Client: The target is an alpha/beta hydrolase family protein from Flavobacteriales.

Target sequence: MLPGLTGHSFGGYESNFIATQSDRFAAYLSGTGNSDIVSSYFNFNLNYLMPIFWRFETYQYRMHKPFSEDKQLYYDNNPIYNAEKVSAPMLLWTGMQDENIKWEETRSFYNALRRNKKPVIALFYRNEGHSLLNMDNNLDLSIRTLDWFNYFLKDDYSSSWIDQEIKKGAD

Starting minibinder: RRYLYVLTSKGLDYTLRTYDADDGKDDVDDDNLVQVIPFSLLEEADNVRMEVAKGFLFIIFKNPDDTLTWVFDIDNPS

A model of the two together, with the target as the first chain:
């Protein structure tokens, strides 16, 4: 059985991107991850009142070039532009008050995956930011995470919330 | 059945080996080896650890602002 992959924040971006590039995983989970790095490149971090393009050029993503100097590099590393290549189910989650990585990126990636008829579910946690702080929400995410990997790694189809959502993209 | 999980690495390249531990927990050799899973990371991790819970093995790769976790089913190794 192929393994699952889960990540949060930059790890969420990695899970998103790996899902577009690899067939080595049976299921993915991505929390608060970038999925449209072109859009995010031009965003402003309200918590620090600073532009965030430096994050893509030098920090975690290490593109080493501004977007204007090598647009194709950004396109090739952008999960949403490669959504049609996803070959395994994805569970996405985000806090709707996330000021680091806007929740709209998760919404857009969900829509791109659905438009390409890929099995995907997205969880949007109200009144939560980049990390879940409410204990009930943390418990909910933990339970859904176990349900997700039981479903796709162990063929345990007892979770009706997965069955119902995964079938929405079919005819 | 009890299993022993051994994770080794060279740079970004990792190997997870699973051994059958029913005949002794300190006996890691080719006779007890039931599974070998090679894999590679995209970026070096500051910390790596393994956790077993709820019939899964989690291999957790952590950096200061980043966590990426590989999830393995351990009830049916293959």
């Amino acid at each position: 059985m192929l393994p699952g992959l889960t990540g949060h924040s930059f790890g969420g971006y990695e899970s998103n991107f790996i899902a577009t590039q690899s067939d080595r995983f049976a299921a993915y989970l991505s929390g608060t991850g970038n999925s449209d790095i072109v859009s995010s490149y031009f965003n402003f971090n309200l918590n620090y009142l600073m532009p965030i393009f430096w994050r893509f050029e030098t920090y975690q993503y290490r593109m080493h070039k501004p977007f204007s100097e090598d647009k194709q590099l950004y396109y090739d590393n952008n999960p949403i532009y490669n959504a049609e290549k996803v070959s395994a189910p994805m569970l996405l989650w985000t806090g709707m008050q996330d000021e680091n990585i806007k929740w709209e990126e998760t919404r857009s990636f969900y829509n791109a995956l659905r438009r390409n008829k890929k099995p995907v579910i997205a969880l949007f946690y109200r009144n939560e930011g980049h990390s879940l702080l409410n204990m009930d929400n943390n418990l909910d995410l933990s339970i859904r995470t176990l349900d997700w990997f039981n479903y796709f790694l162990k063929d345990d189809y007892s979770s009706s919330w997965i069955d119902q959502e995964i079938k929405k993209g079919a005819d | 059945r009890r299993y022993l999980y051994v994770l080794t690495s060279k740079g970004l390249d990792y190997t997870l080996r699973t051994y059958d531990a029913d005949d002794g927990k300190d006996d890691v050799d080719d006779d007890n080896l039931v599974q070998v899973i090679p894999f590679s990371l995209l970026e070096e991790a500051d910390n790596v650890r393994m956790e077993v819970a709820k019939g899964f093995l989690f291999i957790i790769f952590k950096n200061p602002d980043d966590t990426l976790t590989w999830v393995f089913d351990i009830d049916n190794p293959s």

Consultant: All structures and binding effects here are computed, and would take experiments to confirm.

Client: Is D75->M an improvement over the starting design?

Consultant: No, it's predicted to be on par. The binder's loop residue D75 forms a salt bridge with target K154, which methionine only grazes. Binder D73 also pairs with that lysine, which may make the loss tolerable. The start remains the working design.

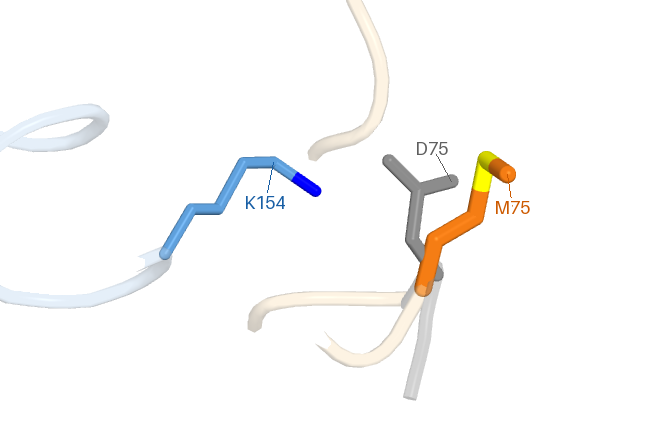
D75->M beside target K154, with the old side chain gray, the new one orange and target residues blue. These views use one predicted model apiece and draw its polar contacts as dashes; the text counts only contacts that most of the models share.

Client: Can I order T67->S with W70->Y without worrying about losing binding?

Consultant: Yes, predicted binding improves, and both edits enter the working design. They sit on the binder strand that pairs with the target's strand. Serine keeps the backbone hydrogen bond to target H8, while tyrosine still rests against target L5 and F25 but gives up P3. Nearby, binder D66 gains contact with target S9 and a hydrogen bond to Q60. The smaller side chains may let the strand settle better, though neither edit can be credited alone.

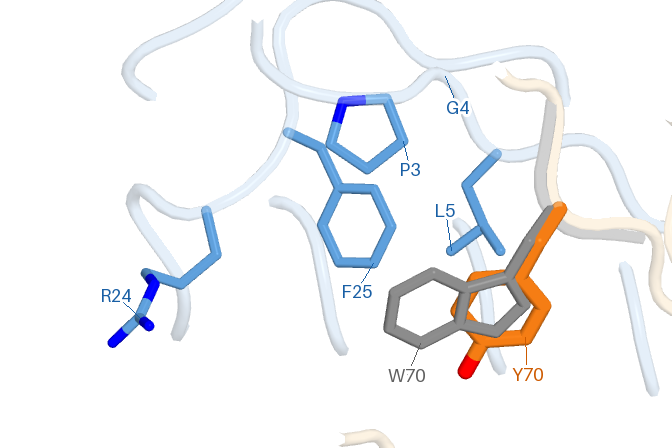
W70->Y with target P3, L5 and F25.

Client: I only have budget for variants that improve binding. Does L68->N qualify?

Consultant: It doesn't; predicted binding goes down. On that same binder strand, L68 nestles against target L5, G11 and E14. Asparagine hydrogen-bonds to the G11 backbone but loses L5, and binder D66 lets go of target S9 and Q60. The new polar bond apparently cannot replace leucine's hydrophobic packing.

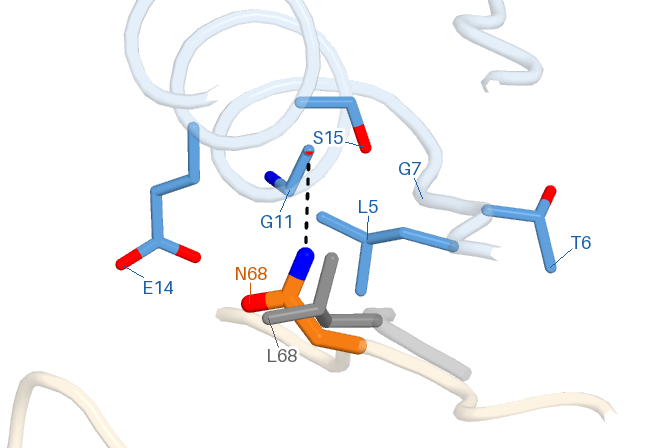
L68->N among target L5, G11 and E14.

Client: Does V71->T with D73->E compromise recognition of the target?

Consultant: No, modelled recognition is essentially unaffected. Further along the pairing strand, threonine keeps valine's backbone bond to target G4 and its contact with F149, but loses L153. Glutamate reaches L153 while giving up aspartate's salt bridge to K154. The changes may offset each other, and neither is kept.

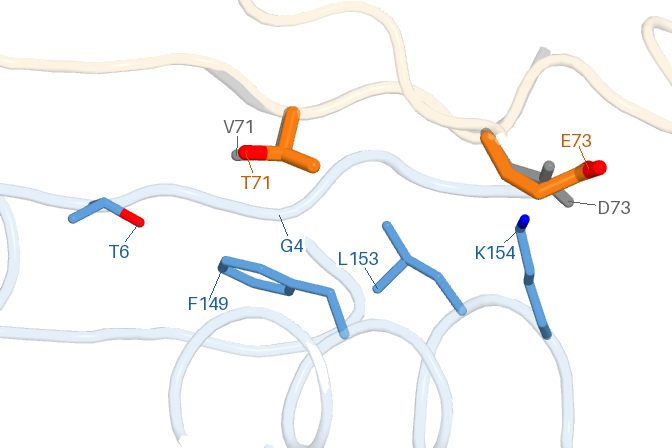
V71->T and D73->E near target G4, F149, L153 and K154.

Client: How would Q35->N change the binder's engagement with the target?

Consultant: It leaves predicted engagement about the same. Position 35 lies on another binder strand, where neither amide has a lasting target contact, so shortening it probably matters little. Q35 stays.

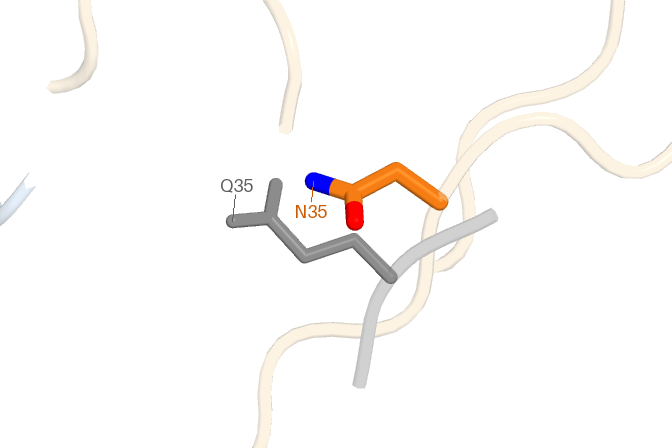
Q35->N, with no target residue close enough to draw.

Client: Is E43->S with Y70->L an improvement over the working design?

Consultant: No, the prediction is on par, so neither is adopted. In a binder loop, E43 lies against target F10 and hydrogen-bonds to Q60, whereas serine only brushes F10 and E14. Leucine at 70 covers target L5 and F25 as tyrosine does, suggesting that this patch needs hydrophobic cover but not necessarily a ring.

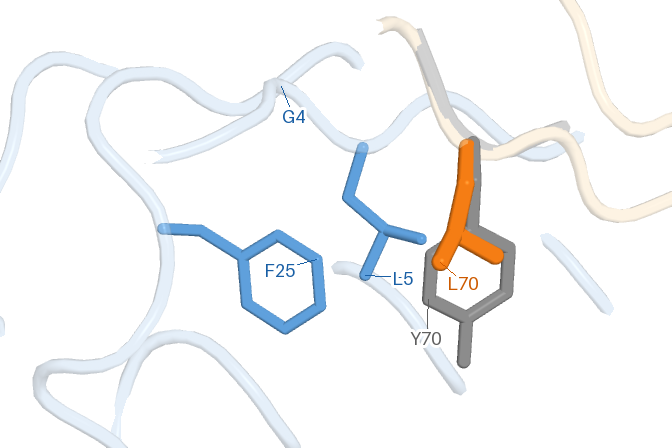
Y70->L against target L5 and F25.

Client: Can I order F56->L with V71->A without risking binding?

Consultant: Yes, binding is expected to hold steady, though without a gain the pair is left out. Binder F56 extends from a neighbouring strand onto the target helix, touching L146, F149, N150, L153 and K154. Both smaller replacements lose L153 and keep their other contacts. Binder F58 now leans on target L146 and F149, perhaps compensating.

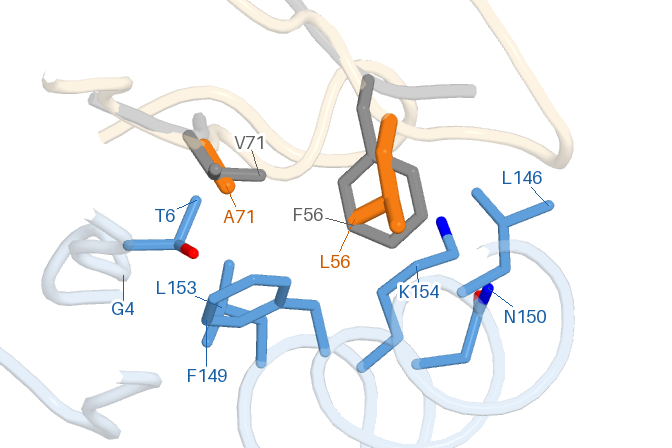
F56->L and V71->A near target G4, L146, F149 and L153.

Client: Does E43->R earn a place in my budget for better binders?

Consultant: It does; predicted binding goes up, and R43 joins the working design. Arginine keeps the contact with target F10 and trades the hydrogen bond to Q60 for a salt bridge with target E14. A long, positive side chain plausibly suits this spot because it can lie along the ring while meeting the acid.

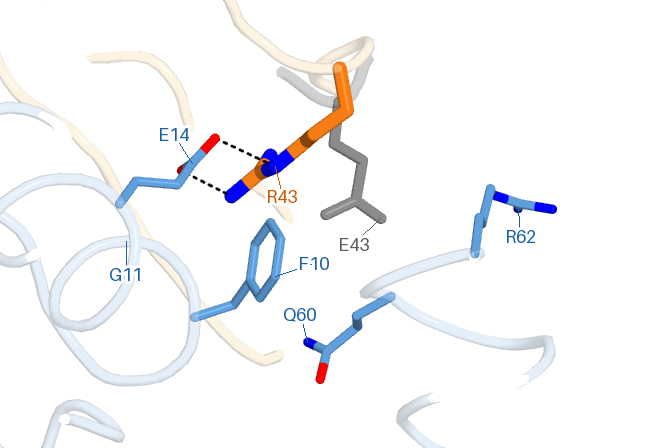
E43->R with target F10, E14 and Q60.

Client: Does F56->Y with L68->F compromise recognition?

Consultant: Yes, modelled recognition suffers, so both are dropped. Tyrosine adds hydrogen bonds to target N150 and the backbone of F149, and phenylalanine extends leucine's reach to target S15 and I18. Binder D66 loses target S9, but the contacts don't really explain the decline. Extra bulk or a buried hydroxyl could be costly, and either edit might be responsible.

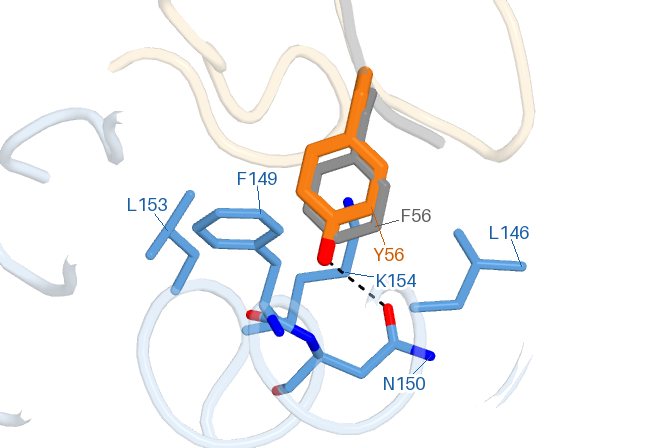
F56->Y against target L146, F149, N150, L153 and K154.

Client: How would V71->A alone change engagement?

Consultant: Predicted engagement is about unchanged, and valine stays. Alanine retains the backbone bond to target G4 and still touches F149, although L153 slips out of reach and binder L68 loses target E14. As with threonine, this suggests that strand pairing matters more here than reaching L153.

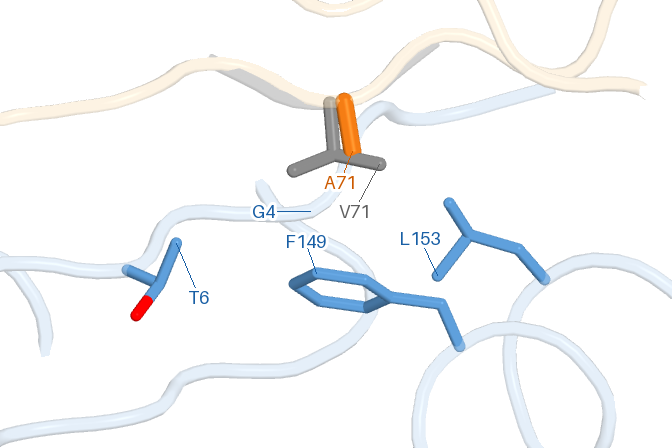
V71->A near target G4, F149 and L153.

Client: Is L42->Y with G55->Q an improvement?

Consultant: No, it's a predicted step backward, and neither is kept. Binder loop residue L42 sits against target E14 and I18, while tyrosine holds only I18. In another loop, glutamine preserves glycine's backbone bond to target K154. Poorer packing at 42 or the loss of glycine's backbone freedom could each be the cause.

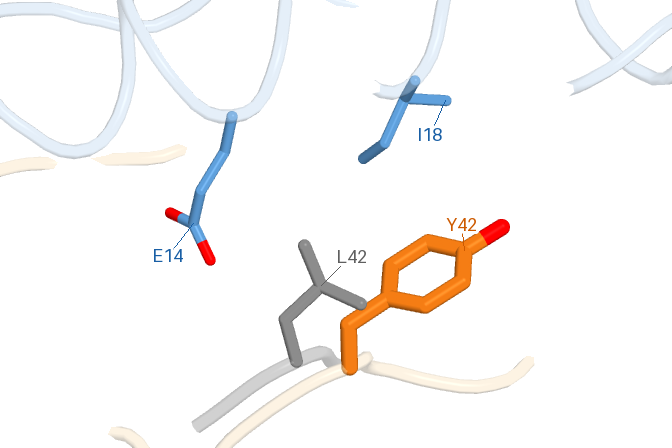
L42->Y beside target E14 and I18.

Client: Can I safely order G55->Q with V71->Y?

Consultant: No, predicted binding drops sharply, so the working design stands. The backbone bonds to target K154 and G4 survive, but tyrosine swaps L153 for T6, and binder D65 loses a backbone bond to target S9. Valine, threonine and alanine are all accommodated at 71, so a large ring may crowd the space between the target's strand and helix. However, G55->Q appears in both this setback and the previous one, and may share the blame.

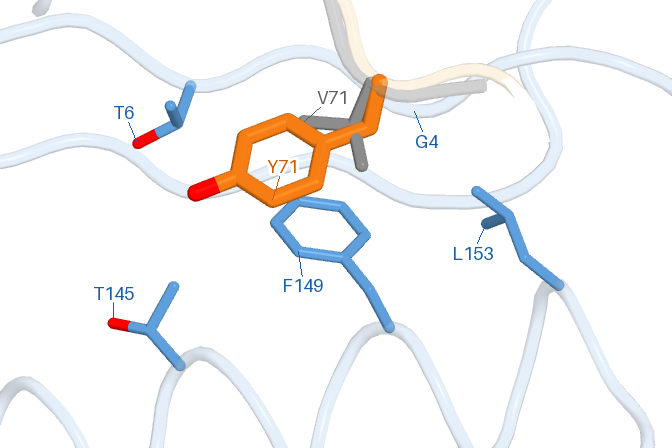
V71->Y among target G4, T6, F149 and L153.

Client: Does R43->M with K54->H qualify for my improvements-only budget?

Consultant: It doesn't; computed binding falls, so both are set aside. Methionine loses target F10 and, being uncharged, cannot form the salt bridge with E14. Histidine at loop position 54 touches target L146 just as lysine does, while binder D65 and D66 lose target S9. The missing bridge is a likely cause, given arginine's earlier gain, but histidine's effect isn't separated.

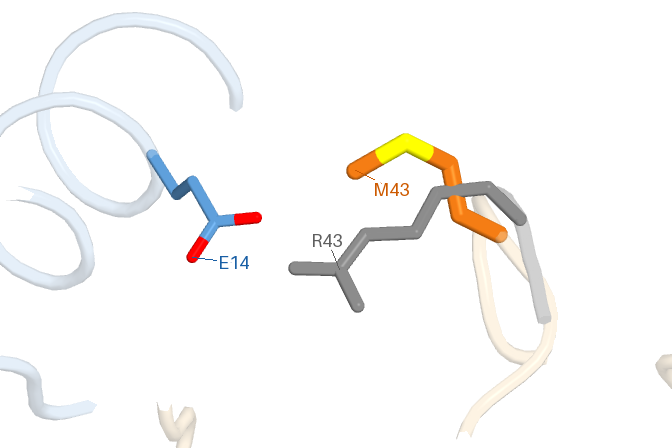
R43->M near target E14, with the old binder laid onto the new pose.

Client: Does I74->D compromise recognition?

Consultant: No, predicted recognition improves, and D74 enters the working design. In the binder loop after the pairing strand, isoleucine only skims target K154, and aspartate has no persistent target contact, so the contacts don't explain the gain. Replacing an exposed hydrophobic group or adding negative charge near the lysine might help, but that is conjecture.

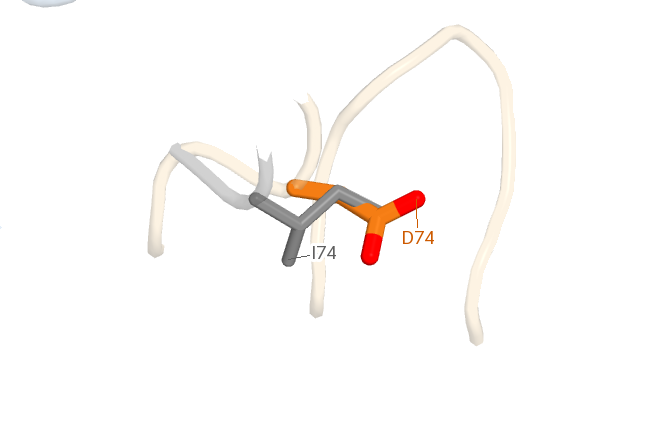
I74->D, with no target residue near enough to draw.

Client: How would F58->W change engagement?

Consultant: It leaves modelled engagement much the same, so F58 stays. From the strand that also carries F56, phenylalanine hardly reaches target L146, while tryptophan lies against both L146 and F149. Binder F56 already covers those residues, so more cover may add little.

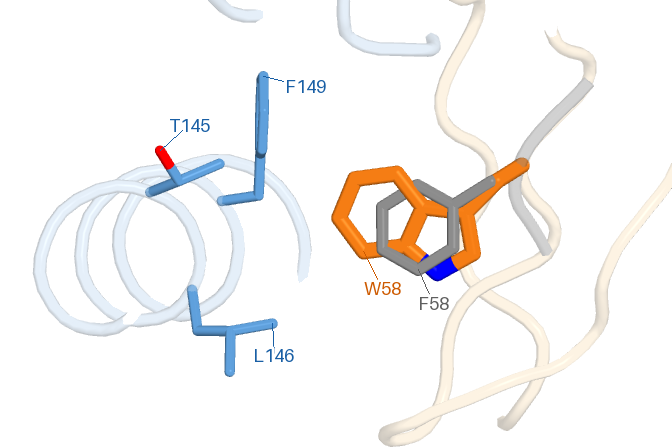
F58->W beside target L146 and F149.

Client: Is D73->E alone an improvement?

Consultant: No, it's predicted to be a step backward, and aspartate stays. The longer side chain gains target L153 but loses the salt bridge to K154, and binder D75 loses its bridge too. Earlier, D75->M was neutral, as was D73->E alongside V71->T, but each left a bridge intact. Leaving the lysine with neither partner may be what hurts, though the surrounding sequence also differs.

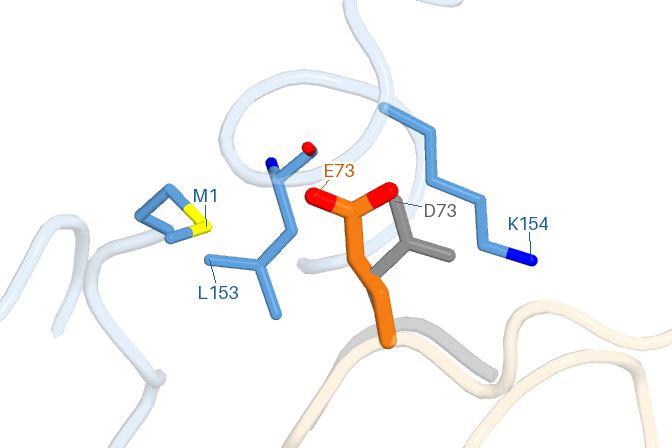
D73->E near target L153 and K154.

Client: Which design is best overall?

Consultant: The one carrying E43->R, T67->S, W70->Y and I74->D. It is predicted to bind far better than the start, with a confidently modelled interface.

Final sequence: RRYLYVLTSKGLDYTLRTYDADDGKDDVDDDNLVQVIPFSLLREADNVRMEVAKGFLFIIFKNPDDSLTYVFDDDNPS

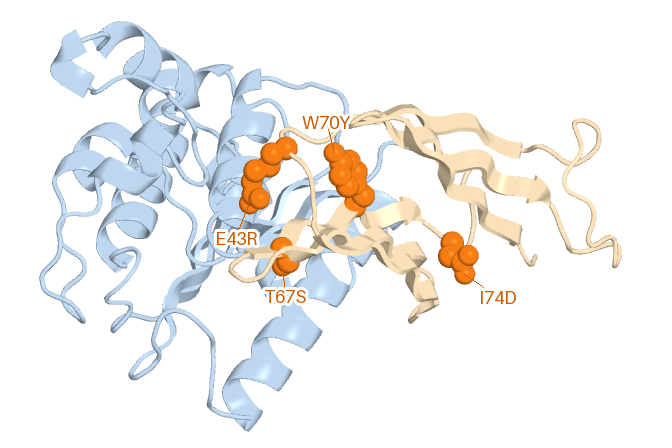
The final complex, with the target pale blue, the binder pale orange and side chains that differ from the start as orange spheres.

Client: What does this target want from a binder?

Consultant: The predictions favor a strand whose backbone, at binder positions 67, 69 and 71, pairs with target H8, T6 and G4. Along it, they favor leucine at 68, a small side chain at 71, and tyrosine or leucine at 70 over target L5 and F25. Phenylalanine or leucine at 56 covers the target helix around F149, and leucine at 42 covers I18.

Around that core, they favor arginine at 43 facing target E14, aspartate at 73 with support from 75 facing target K154, and aspartate over isoleucine at 74.

They disfavor asparagine at 68 and leaving K154 unpaired. Tyrosine at 42, 56 or 71, phenylalanine at 68 and glutamine at 55 also warrant caution, although each appears only in paired edits. Adding contacts does not by itself ensure better predicted binding.